A nanobody against Immunity protein 8

The target is Immunity protein 8 from Bacteroidota: MEDLIERVWEHSQNNPEGFTLNLETLRPVKFGISVAYFETQNSHDKESLEKVISHALRHEKIVGGWLNYGNGKFYFDSVRIFKNSELEEAIEFAKDNEQLKIYDLTNLKEINIAKG

The starting nanobody, numbered sequentially along its chain: QVQLVETGGGLVQPGGSLRLSCTASGFTDGYYMDNWVRQAPGKGLEWLSGIVTDVGKPYYADSVKGRFTISRDNAKNTLYLQMNSLQPDDTAVYFCARSSQTYYGARFDYWGQGTQVTVSS

Predicted structure:
């Protein structure tokens, strides 16, 4: 656990553009649609990263990271990856997790979840 | 119209230095990440360094740490890359690229035209 936390933390320092990382292989996930779990939102320090990694290990074993340009803090999420053919399923999962955006890693773009 | 314009490329001897500039215009107010990315002949894109506008913390790829320094003049909306100890394998087209807030490695939104840097004896 502690070694994995340090590996993911160091990865964030070297990848300010953001990343999606498979915790079993320690390799980037480059394809699919990424949707964050509600439970791990607002995680930007090592203590909360431990909780994100623990959640991911019980679920998809994938962590996403992103730099908040407004405050300079790096955030971590437990994420689920859907195939690009599963866009409708990804949208429904996003709604269930109160996410306003999902991320198409294959095509390098974000997709807004419209809510009125 | 949004625009990024690089300048400062050229021919330099091994061990030499160059300073690249990139001026941004036409962008709406907000936080962006400005980046330097290069493409060597016959190779893919290589991210080198990045810095968020106004916040100012620099990030570097391991391949250029200690040799390259990124900075910004926020008043002039101009991004700089100071390149020292240049070697032949630094030869590439250098691009500035600007991102709006992104997540999980999703994209660079805006690109300049590139400036050629050639390091040769």
């Amino acid at each position: 656990m502690e070694d994995l936390i340090e590996r993911v933390w160091e990865h964030s320092q070297n990848n300010p553009e953001g990343f999606t990382l498979n915790l079993e292989t320690l390799r980037p996930v480059k394809f699919g649609i990424s949707v964050a779990y509600f439970e791990t939102q607002n995680s930007h320090d090592k203590e909360s990263l431990e909780k994100v990694i623990s959640h991911a290990l019980r679920h998809e074993k994938i962590v996403g990271g992103w730099l908040n340009y407004g405050n300079g803090k790096f955030y971590f999420d437990s994420v689920r990856i859907f195939k690009n053919s599963e866009l409708e399923e990804a949208i429904e999962f996003a709604k269930d997790n109160e996410q306003l955006k999902i991320y198409d890693l294959t095509n390098l773009k974000e997709i807004n979840i419209a809510k009125g | 119209q949004v625009q990024l314009v690089e300048t400062g490329g050229g021919l330099v001897q091994p061990g030499g230095s160059l300073r690249l500039s990139c001026t941004a215009s036409g962008f709406t107010d907000g936080y962006y990440m400005d980046n330097w990315v290069r493409q060597a002949p016959g190779k893919g894109l290589e991210w080198l360094s990045g810095i968020v506008t106004d916040v100012g913390k620099p990030y570097y790829a391991d391949s250029v740490k200690g040799r390259f320094t990124i900075s910004r003049d926020n008043a002039k909306n101009t991004l700089y890359l100071q390149m020292n100890s240049l070697q032949p394998d630094d030869t590439a087209v250098y691009f500035c690229a600007r991102s709006s807030q992104t997540y999980y490695g999703a994209r660079f939104d805006y690109w300049g035209q590139g400036t050629q840097v050639t390091v040769s004896s």

All structures, and all judgments of whether a change helps, harms or preserves binding, are computed rather than measured.

In the first round, after V52I and V55I, predicted binding remains comparable to that of the starting design, which stays the reference. Binder I52 keeps valine's contact with target Y69 and adds L67, while binder I55 only grazes the target's G70 to G72. The extra carbon atoms apparently add little here.

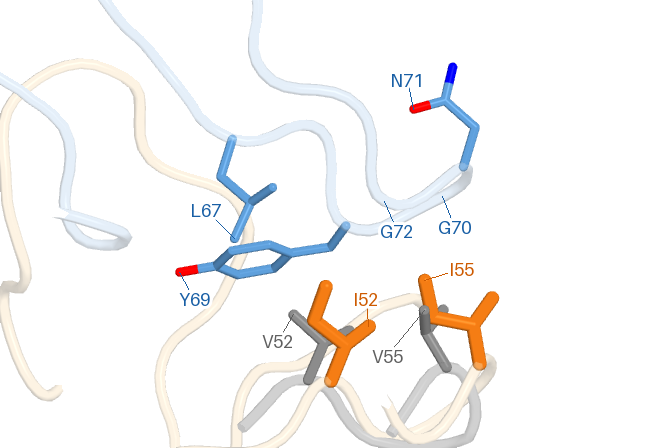
V52I and V55I are shown with old side chains gray, new ones orange, and target L67 and Y69 to G72 blue. In every panel, a dashed line is a polar contact in that particular model; the text counts only contacts that most of the models share.

The Y59V, Q101N, Y103L mutant is classed by prediction as strongly affinity-reducing. In the reference, binder Y59 rests on target P16 and L67, binder Q101 hydrogen-bonds to the target backbone at L67 and Y69, and binder Y103 meets the target's W66 and Y103. The mutant cannot be placed reliably, but shorter side chains at 59 and 101 may fail to reach their partners.

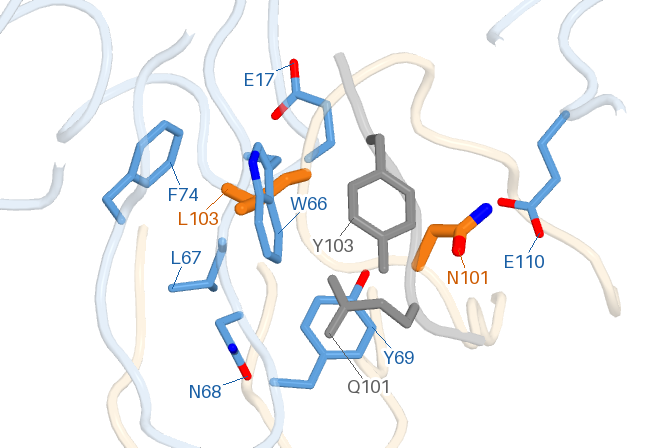
Q101N and Y103L are laid onto the reference pose near target W66, L67 and Y69.

In the model, Y31F, Y59A and A106M appear to leave the nanobody much worse at binding. No dependable pose emerges. Alanine removes the binder ring that covered target P16 and L67, a plausible cost, though the lost hydroxyl near target Y69 or added bulk near target E17 could also matter.

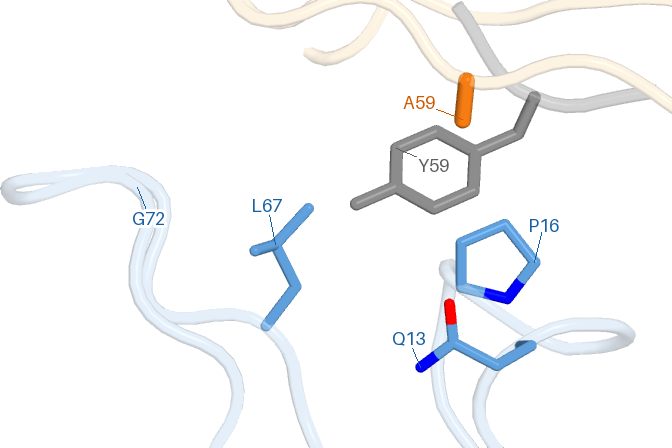
Y59A is shown with target Q13, P16, L67 and G72.

With S100M, Q101F and G105K, the nanobody is expected to be a far poorer binder than the reference. Its placement is uncertain. Phenylalanine cannot reproduce the side-chain hydrogen bonds of binder Q101, and a long, charged lysine may fit badly where glycine skimmed target E17 to F19.

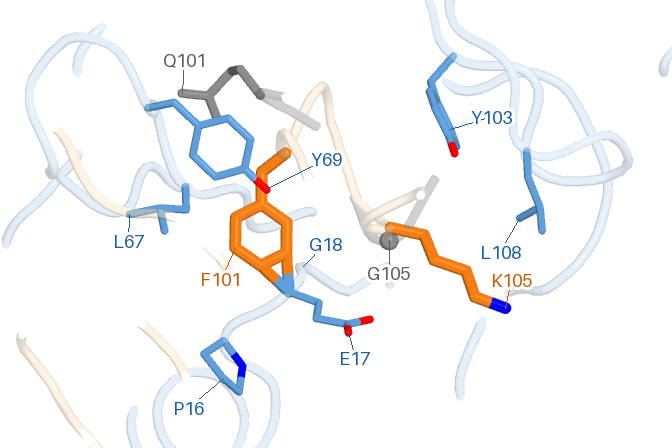
Q101F and G105K are shown with target E17, G18, L67 and Y69.

For Y31W, Y59F and A106V, the prediction is reduced binding. Both new rings keep the old contacts, binder F59 adds target Q13, and binder V106 presses on target E17. Elsewhere, binder K57 gains a hydrogen bond to target G72, but binder Q101 and R107 lose their packing on target W66 and L108, respectively. These losses may outweigh the gains.

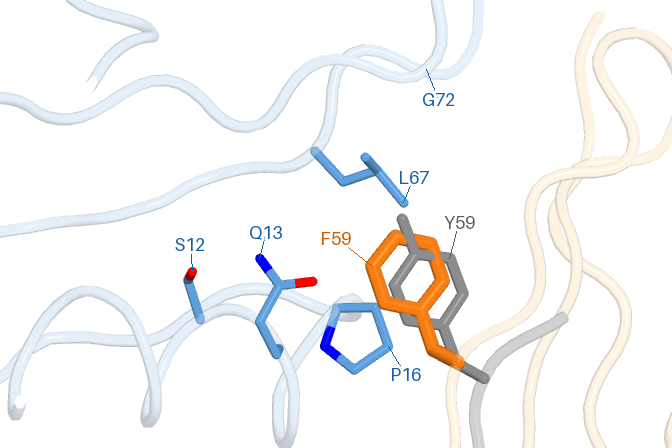
Y59F is shown with target Q13, P16 and L67.

After K57Y and Q101Y, predicted binding deteriorates sharply. Binder K57 only brushed target Q13, whereas binder Q101 bonded to the target backbone. A rigid ring may be a poor substitute for that flexible amide, although without a trustworthy pose neither change can be singled out.

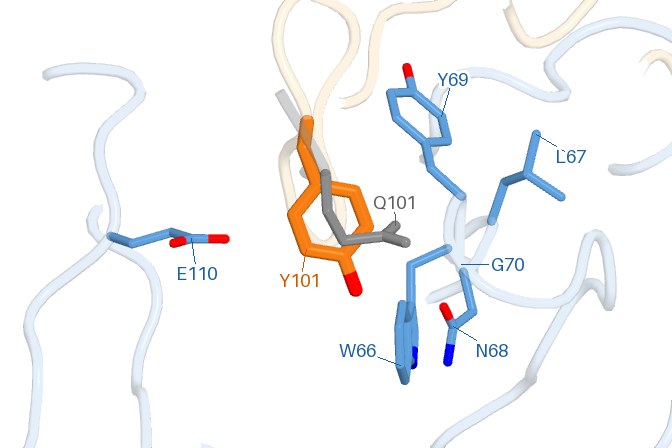
Q101Y is shown with target W66, L67 and Y69.

The V52I, Y103G, G105A mutant is computed to be affinity-enhancing and replaces the starting design as the reference. Glycine gives up the binder's ring packing on target W66 and Y103, alanine lightly meets target L105 and L108, and isoleucine again reaches target L67. Binder M33 also gains target L67, and framework residues W47 and D62 engage target N14, while binder Q101 loses its side-chain hydrogen bonds to the target backbone. Removing a bulky ring may let the whole nanobody settle differently, but the credit belongs to the set.

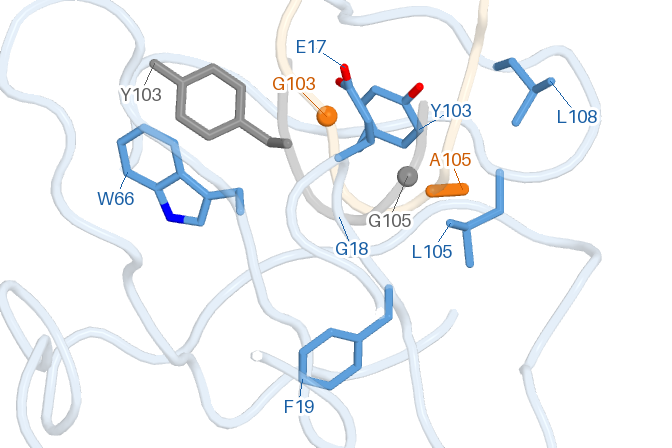
Y103G and G105A are shown with the target's W66, Y103, L105 and L108.

In the model, Y31A and A105I appear to weaken binding relative to this new reference. Binder A31 keeps target Y69 but loses G70, and binder I105 packs against the target's Y103, L105 and L108. Meanwhile, target E17 loses packing from binder M33 and hydrogen bonds from binder N35 and S99. Filling the hydrophobic patch may come at the expense of this polar site.

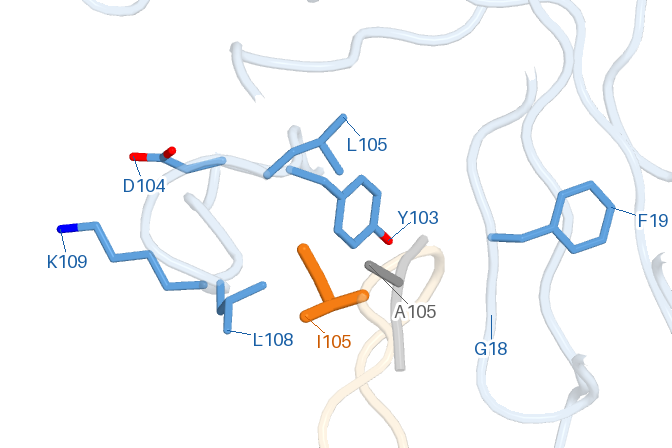
A105I is shown with target F19, Y103, L105 and L108.

G103V with Y104L is predicted to give a far poorer binder than the reference. Binder Y104 lay across target G64, G65, W66 and Y103, hydrogen-bonding to target D77 and, through its backbone, to target F19 and T20. Leucine has neither the flat ring nor the hydroxyl, a likely cost, though the pose is unresolved and valine may contribute.

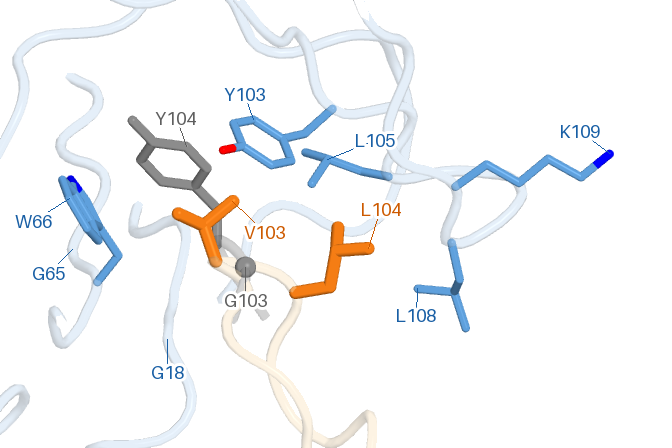
G103V and Y104L are shown with target G65, W66 and Y103.

For M33Q and N35D, the predicted result is greatly reduced binding. Binder M33 lay against target P16, E17, L67 and Y69, and binder N35 hydrogen-bonded to that glutamate. No reliable complex is obtained, but glutamine probably suits the largely nonpolar surface less well, and aspartate would bring like charges together.

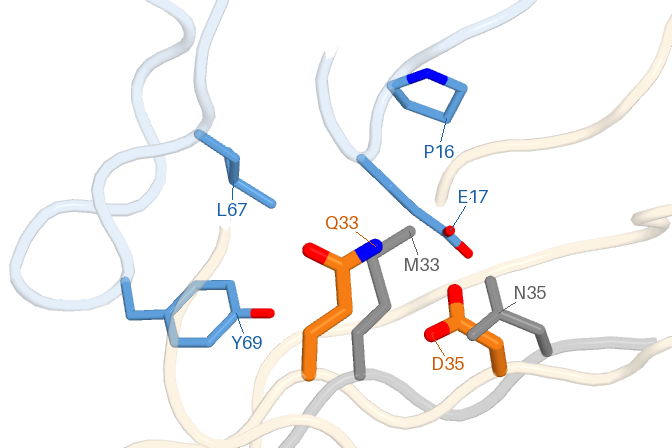
M33Q and N35D are shown with target P16, E17, L67 and Y69.

After Y32M and K57G, modelled binding falls steeply. Either residue at binder position 32 only skims target Y69. Glycine, however, loses the lysine's packing and hydrogen bond to the backbone of target G72, which suggests that binder K57 has become a useful anchor.

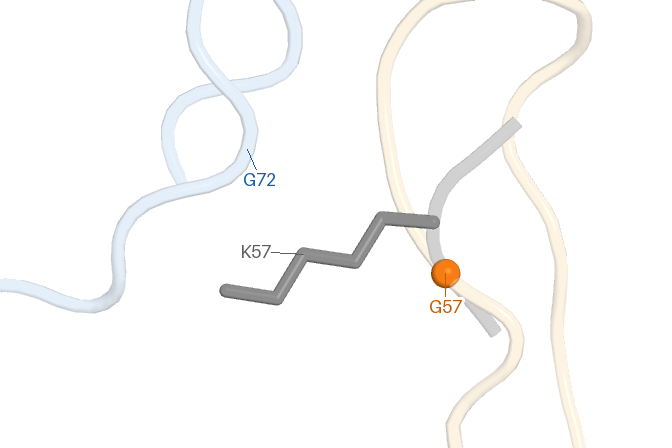
K57G is shown with target G72.

The Y32W, Q101V, T102V mutant is classed as strongly affinity-reducing in the prediction. Binder W32 remains peripheral, and binder V101 loses a backbone hydrogen bond to target Y69. Binder V102 packs on target W66, L67 and Y69 but lacks the hydroxyl that bonded to the L67 backbone. Nonpolar contact seems a poor exchange for these bonds.

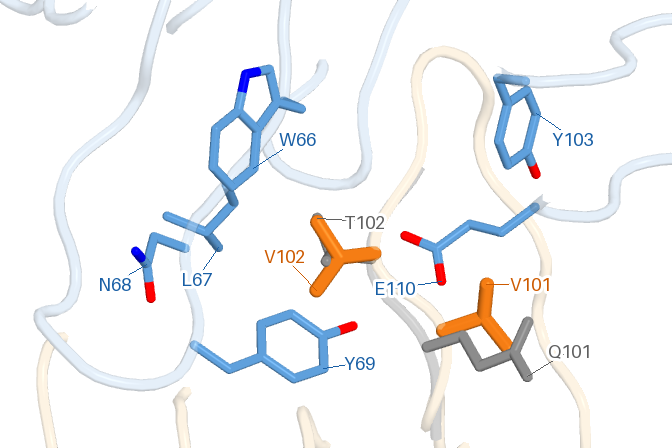
Q101V and T102V are shown with target W66, L67 and Y69.

In the model, V55I and F108Y appear to improve binding, and both pass into the reference. Binder I55 adds a glancing contact with target N71, while binder Y108 rests on target E17 as phenylalanine did. A hydroxyl may suit that polar neighbourhood, but the contacts do not clearly explain the gain.

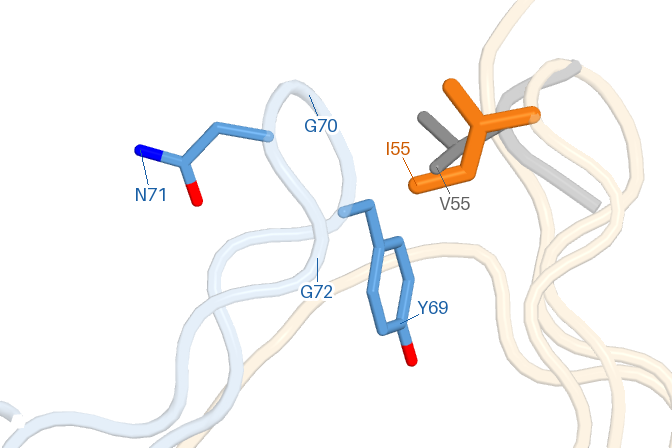
V55I is shown with target Y69 to G72.

With T102S and G103L, the nanobody is expected to bind less well than the reference. Binder L103 gains packing on target W66, Y103 and E110. Binder S102 hydrogen-bonds to target Y103, giving up threonine's packing and its bond to target L67, which binder Q101 takes over. Binder R107 also loses a hydrogen bond to target L108. The rearranged loop apparently fits less well overall.

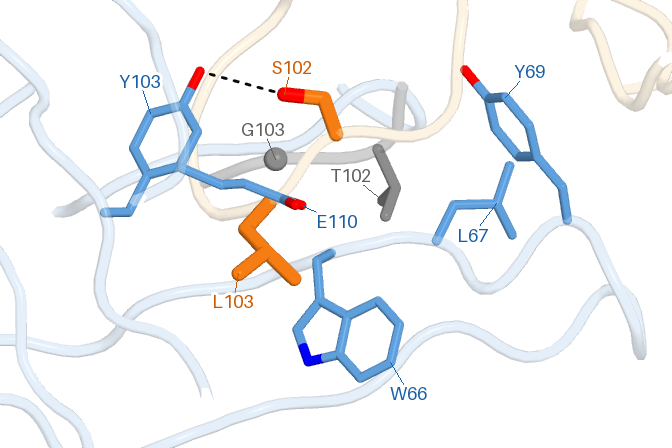
T102S and G103L are shown with target W66, L67, Y103 and E110.

For Y31T and A106P, the prediction is enhanced binding, and this design becomes the reference. Binder T31 retains target Y69 but releases G70, and binder P106, like alanine, only brushes target E17, G18 and L108. Binder D62 no longer lies close to the like-charged target E10. Less repulsion, or a loop stiffened by proline, could explain the gain.

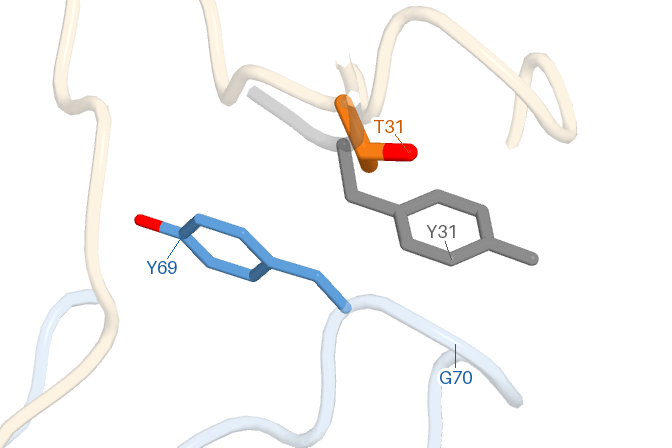
Y31T is shown with target Y69 and G70.

After S99T, Y104R and R107M, predicted binding deteriorates severely. The changes alter the binder's hydrogen-bond donor to target E17, its tyrosine beside target D77 and its contact with target L108. Arginine might pair with aspartate, but probably cannot reproduce the ring's fit. With no credible pose, the cause remains uncertain.

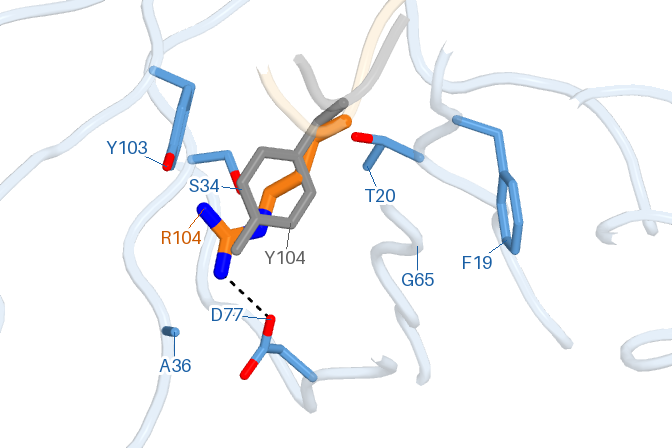
Y104R is shown with target F19, T20, G65, D77 and Y103.

The best design carries Y31T, V52I, V55I, Y103G, G105A, A106P and F108Y. It has a confidently modelled interface and is predicted to bind far better than the start.

Its sequence is: QVQLVETGGGLVQPGGSLRLSCTASGFTDGTYMDNWVRQAPGKGLEWLSGIITDIGKPYYADSVKGRFTISRDNAKNTLYLQMNSLQPDDTAVYFCARSSQTGYAPRYDYWGQGTQVTVSS

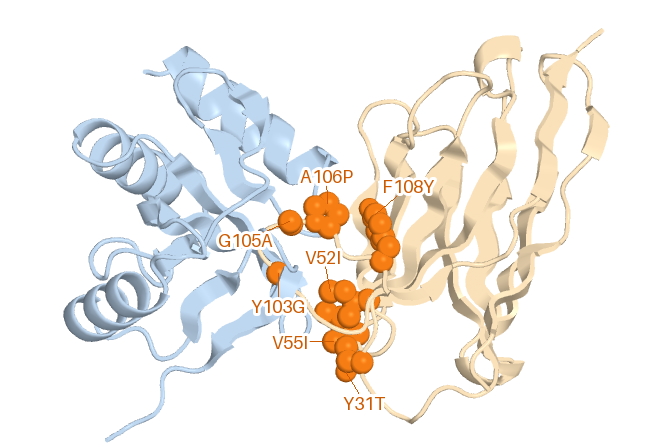
The final complex shows the target in pale blue and the binder in pale orange, with changed side chains as orange spheres.

The predictions favor a binder with tyrosine at 104, lying across target G64 to W66 and bonding to target D77. They favor neutral hydrogen-bond donors at binder 35 and 99 for target E17, and nonpolar or aromatic side chains at binder 33, 47, 52 and 59 over the surface formed by target P16, L67 and Y69. Binder K57, Q101 and T102 supply hydrogen bonds along the target's L67 to G72, while binder D62 and R107 hold target N14 and L108, respectively.

Within the binder, the favored combination also has small residues at 103 and 105, threonine at 31, isoleucine at 55, proline at 106 and tyrosine at 108. Because the changes came in groups, each preference is an inference. The predictions argue against replacing binder Y59, Q101 or Y104, placing an acid beside target E17, or adding hydrophobic bulk at the cost of existing hydrogen bonds.